Client: My target is a DUF4248 domain-containing protein from an unclassified Bacteroides. The site is mostly helical, with a few loop residues, and the binder is a nanobody, numbered sequentially along its chain.

Target sequence: MHQTLTPRSYGVKELASIYFPNIAPASASIRLKRWIRTTPALLTALAETNYRLSSRILTPRQVEIICTEFGQP

Starting nanobody: QVQLQESGGGLVQSGGSLRLSCAASRNSPGVKLNGWYRQAPGNQRELVASISSLGTTAYVDSVKGRFTISRDIAENTVYLQMNSLNPEDTAVYYCKGREIAGQELYHYWGKGTQVTVSS

Computed backbone of the complex, before any changes:
Amino acid sequence: MHQTLTPRSYGVKELASIYFPNIAPASASIRLKRWIRTTPALLTALAETNYRLSSRILTPRQVEIICTEFGQP
Amino acid sequence: QVQLQESGGGLVQSGGSLRLSCAASRNSPGVKLNGWYRQAPGNQRELVASISSLGTTAYVDSVKGRFTISRDIAENTVYLQMNSLNPEDTAVYYCKGREIAGQELYHYWGKGTQVTVSS
């Protein structure tokens, strides 16, 4: 069952585990970061929010941008 | 198999304009078109313009103010309006798309369309 995201901050591992619930949180985080890194349009939209690939916490706006690009989990 | 079809390339004089179009094949409705890249001979392919699912656009500095990326969501088509072209814009232009299927992200490239700007 997919969770509906609430409008709040998420940890990167926390959000990634919602997208990829059947793998370890560290592996989920690596996969989500790879999806972001390989999607330049998303990286550009996130860059306006001071996002870094090293970020561990995502603001509510960053979460919204990611979910708009990849869909709700 | 996913196919992306570019059109609108050609030969144009410096200062002129071209409009590139790219459509994903109709049997690939899950593909989202998200950018234009270009490659001149002897160089690596470079990002020219991108558009996010929210509609946020970005451009490489050398084309800002001259090029505009846009899309038609209903037709699953992305466009690149290229104005004030100069010889440095000569390249093969590629559209790019992606698809999420299951828990995998797939990237797709068009075959490319040649743009040649004469001085």

Consultant: All the structures and outcomes here are computed predictions about the interface, not measurements. Each round is compared with the baseline, the best design so far.

Client: The first nanobody mutation is Glu104Asp, in CDR3.

Consultant: Glu104 grazes the target's Arg31 and Trp35. The mutation is predicted to be deleterious. No reliable binding pose emerges; perhaps the shorter acid reaches Arg31 less easily.

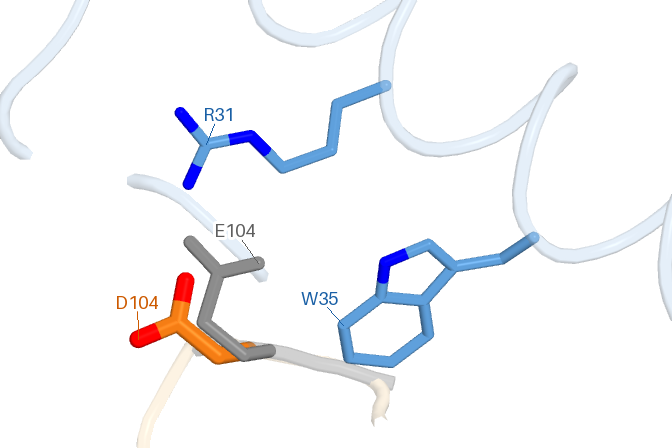
Glu104Asp near target Arg31 and Trp35, with the old side chain gray, the new one orange and target residues blue. Only one of the repeated predictions is pictured each time, with dashes for its possible hydrogen bonds; the text follows the consensus of the predictions, so the two can differ.

Client: What about Ala58His, in CDR2?

Consultant: Ala58 rests against target Thr44. Histidine is disfavored by the calculation. The binder's placement becomes uncertain, possibly because the ring is too bulky.

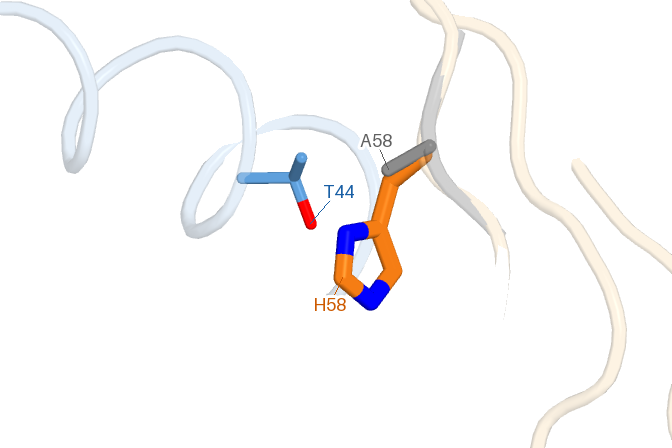
Ala58His laid onto the earlier pose, beside target Thr44.

Client: And Ser50Phe, also in CDR2?

Consultant: Ser50 contacts target Ala41. This mutation is expected to reduce affinity. The complex cannot be modelled confidently, suggesting little room for a phenyl ring.

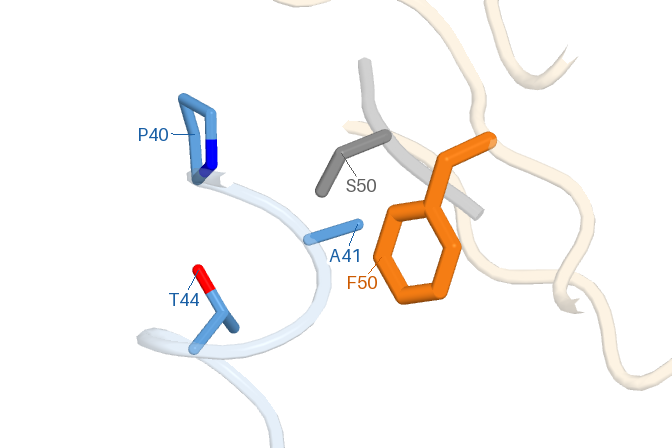
Ser50Phe with target Pro40, Ala41 and Thr44.

Client: How does Lys32Arg fare in CDR1?

Consultant: Lys32 only brushes target Thr68 and Glu69. The swap is predicted to be neutral and is not kept. Arginine finds no lasting contact, so this position seems peripheral.

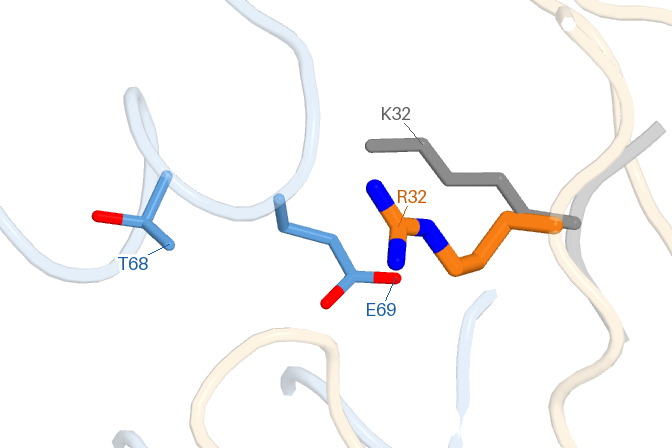
Lys32Arg near target Thr68 and Glu69.

Client: What does Ser52Tyr do?

Consultant: Ser52, in CDR2, sits against target Ala41. The variant is a far poorer predicted binder. It has no dependable pose, probably because tyrosine overfills a close approach to the helix.

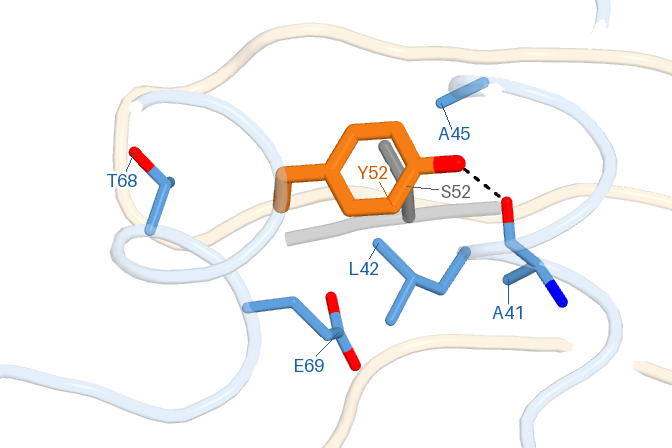
Ser52Tyr with target Ala41, Leu42, Ala45, Thr68 and Glu69.

Client: Next is Leu54Asn.

Consultant: Leu54, in CDR2, leans on target Ile65 and Thr68. Asparagine is expected to enhance affinity, and it enters the baseline. It only skims Thr68, and binder His107 stops packing against target Thr38, so the contacts don't explain the gain. A smaller polar residue may simply suit this spot.

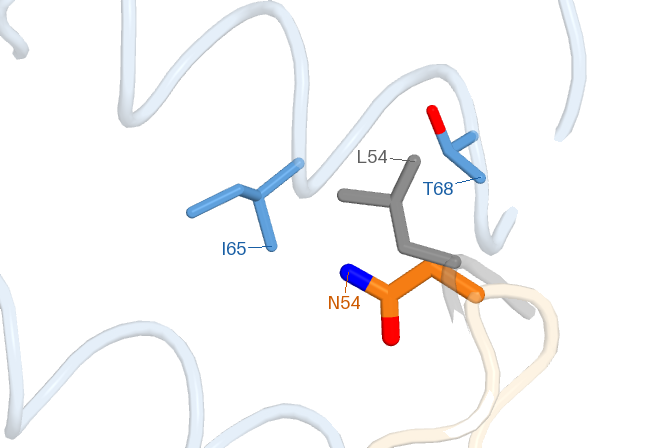
Leu54Asn beside target Ile65 and Thr68.

Client: What about Ala58Val together with Ile100Val?

Consultant: Ala58 meets target Thr44, while Ile100 in CDR3 lies against target Trp35 and Phe70. The pair is favored by the calculation, and both carry forward. Val58 now contacts target Pro40 and Ala41, and Val100 keeps both aromatic partners.

Elsewhere, binder Thr56, Arg98 and Leu105 gain packing against target Thr44, Glu69 and Phe70, respectively. Hydrogen bonds from binder Ser50 and His107 to the target's Ala41 backbone and Thr38 disappear, as does a salt bridge from binder Glu104 to target Arg31. Better nonpolar fit may outweigh those losses, but neither mutation can be credited alone.

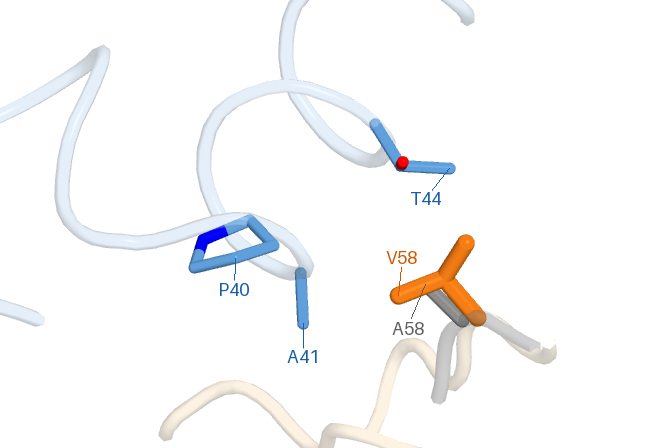
Ala58Val with target Pro40, Ala41 and Thr44.

Client: And Leu105Ile, in CDR3?

Consultant: Leu105 nestles against target Trp35 and Phe70. Isoleucine is predicted to be strongly deleterious. No convincing pose remains; branching nearer the backbone may spoil the fit against those rings.

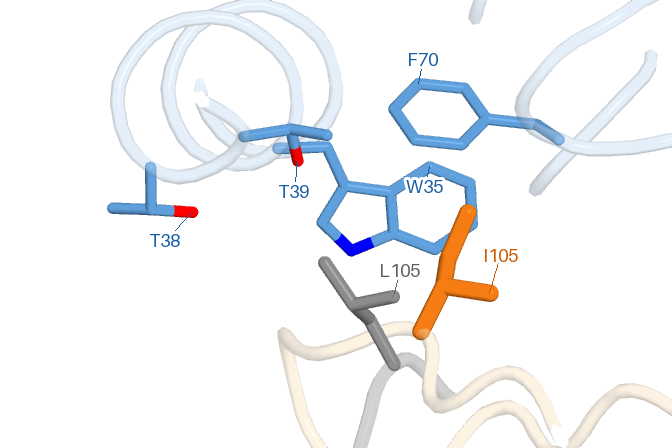
Leu105Ile with target Trp35, Thr38, Thr39 and Phe70.

Client: How about Ser53Ile with Thr56Pro, both in CDR2?

Consultant: Ser53 touches target Thr68 and Glu69, hydrogen bonding to Glu69 through both backbone and side chain. Thr56 contacts target Thr44 and Ala45. Together the mutations are expected to reduce affinity sharply.

Ile53 retains Glu69 packing and the backbone bond but loses the hydroxyl bond and Thr68, while Pro56 keeps only Ala45. Binder Asn54 gains Thr68 packing and hydrogen bonds to the target's Ile65 backbone and Glu69, but binder Arg98 and Leu105 lose packing on target Glu69 and Phe70. The loop may be distorted, though either mutation could be responsible.

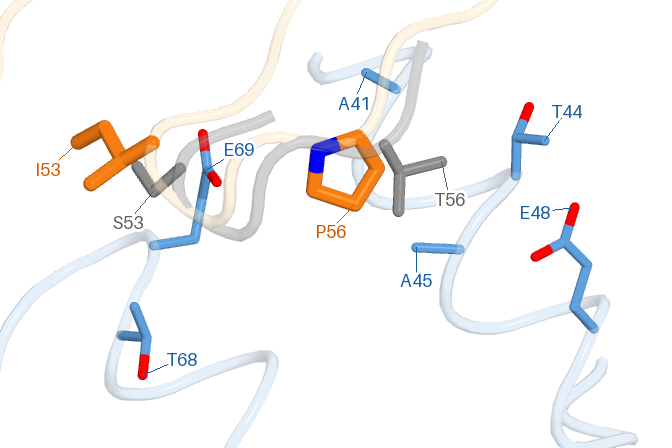
Ser53Ile and Thr56Pro with target Thr44, Ala45, Thr68 and Glu69.

Client: What happens with Asn54Ser?

Consultant: Asn54 lightly touches target Ala45, Arg61, Ile65 and Thr68. Predicted affinity is about unchanged, so asparagine stays. Serine just brushes Thr68, and binder His107 regains its hydrogen bond to target Thr38. Either small polar residue seems acceptable.

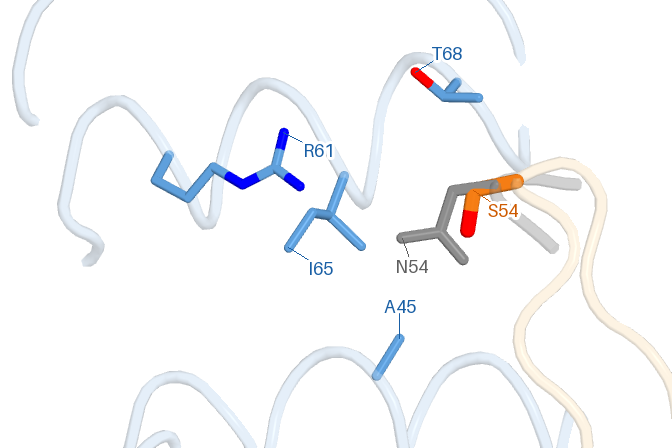
Asn54Ser near target Ala45, Arg61, Ile65 and Thr68.

Client: And Ser50Tyr?

Consultant: In this baseline, Ser50 makes glancing contact with target Pro40 and Ala41. The calculation heavily disfavors tyrosine. As with phenylalanine, the pose is unresolved, again suggesting too little space for a ring.

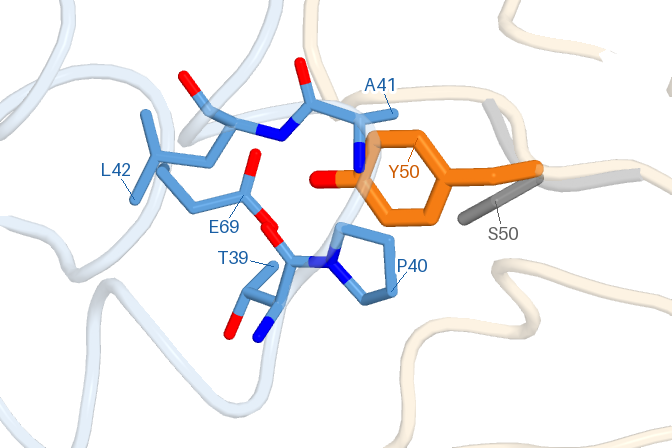
Ser50Tyr laid onto the earlier pose, near target Pro40 and Ala41.

Client: What about Arg98Lys, in CDR3?

Consultant: Arg98 lies against target Glu69, forms a salt bridge with it and hydrogen bonds to its backbone. Lysine gives a much poorer predicted binder, with no trustworthy pose. Charge alone appears insufficient: arginine's broad guanidinium group can probably engage side chain and backbone together.

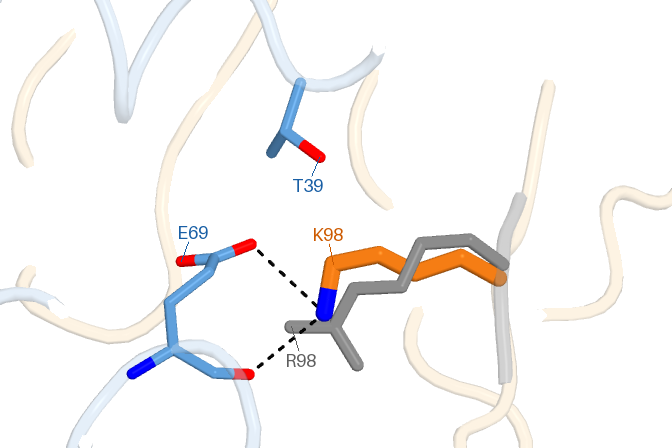
Arg98Lys with target Thr39 and Glu69.

Client: How does Val100Leu do?

Consultant: Val100 presses on target Trp35 and Phe70. Leucine is expected to reduce affinity greatly. The binder has no clear placement. Since valine and isoleucine both fit, branching at the beta carbon may matter here.

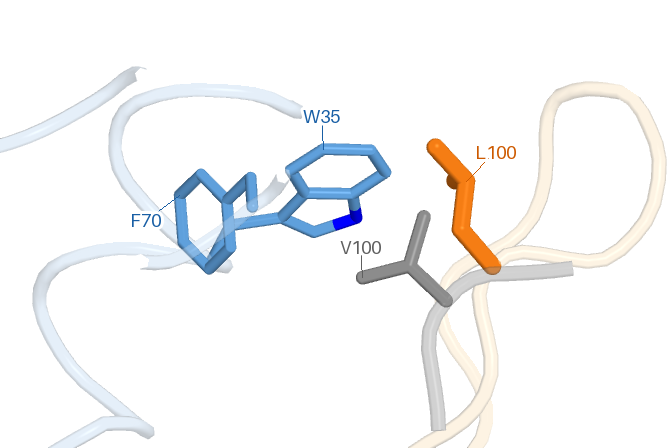
Val100Leu beside target Trp35 and Phe70.

Client: And Ile51Phe combined with Ser52Pro?

Consultant: In CDR2, Ile51 scarcely reaches target Ala41, while Ser52 rests on it. This pair is predicted to be highly deleterious. No settled pose emerges. Added bulk or proline's backbone constraint could reshape the loop, but their effects can't be separated.

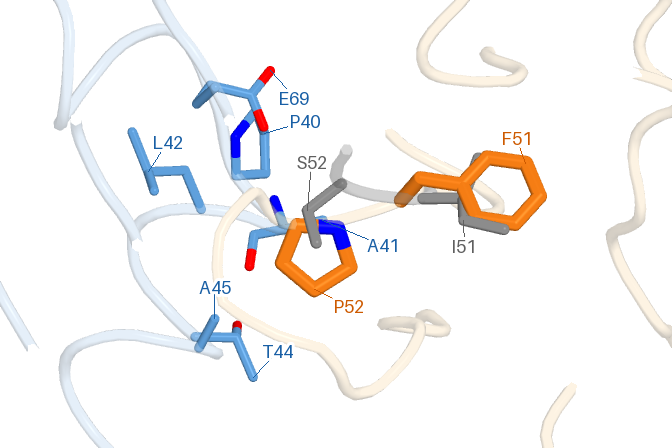
Ile51Phe and Ser52Pro laid onto the earlier pose, near target Pro40, Ala41 and Leu42.

Client: What does Asn34Asp do in CDR1?

Consultant: Asn34 has marginal contact with target Thr39. The mutation is predicted to be beneficial and joins the baseline. Aspartate touches Thr39 just as lightly, so contacts offer no explanation; an electrostatic effect is possible.

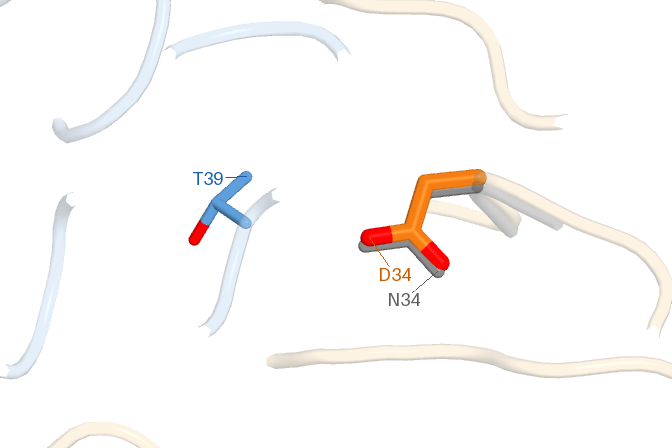
Asn34Asp beside target Thr39.

Client: And Ser53Arg?

Consultant: Ser53 still contacts target Thr68 and Glu69, with backbone and hydroxyl bonds to the latter. Arginine is predicted to be neutral, so serine stays. The packing and backbone bond survive, suggesting that the hydroxyl is dispensable.

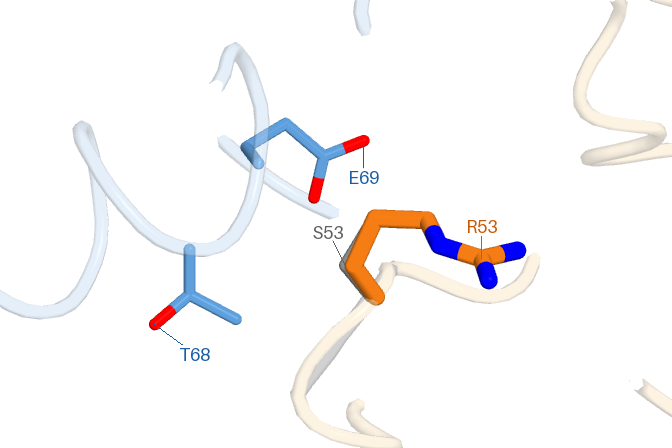
Ser53Arg with target Thr68 and Glu69.

Client: Which design comes out best overall?

Consultant: The one carrying Asn34Asp, Leu54Asn, Ala58Val and Ile100Val. It is a far better predicted binder than the start, with a confidently modelled interface.

Final sequence: QVQLQESGGGLVQSGGSLRLSCAASRNSPGVKLDGWYRQAPGNQRELVASISSNGTTVYVDSVKGRFTISRDIAENTVYLQMNSLNPEDTAVYYCKGREVAGQELYHYWGKGTQVTVSS

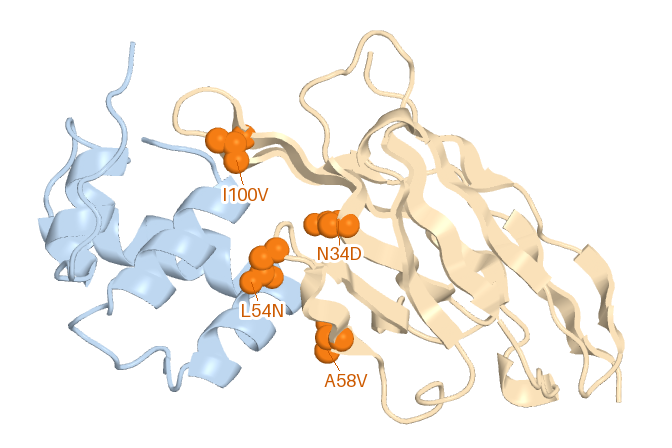
The final complex, with the target pale blue, the binder pale orange and the side chains that differ from the start as orange spheres.

Client: So what does this target want from a binder?

Consultant: The predictions favor precisely shaped aliphatic residues, binder Val100 and Leu105, against target Trp35 and Phe70, with binder Gln103 on target Phe20. Target Glu69 is best met by binder Arg98 and the backbone at position 53. Along the target helix from Pro40 to Ala45, they favor the binder's framework Leu47 and compact Ser50, Ser52, Thr56 and Val58. They also prefer a small polar residue at binder position 54 and aspartate at 34.

On the binder, they disfavor aromatic rings at 50, 52 and 58, and both proline-containing CDR2 pairs. Even conservative swaps, to lysine at 98, leucine at 100, aspartate at 104 or isoleucine at 105, are expected to reduce affinity.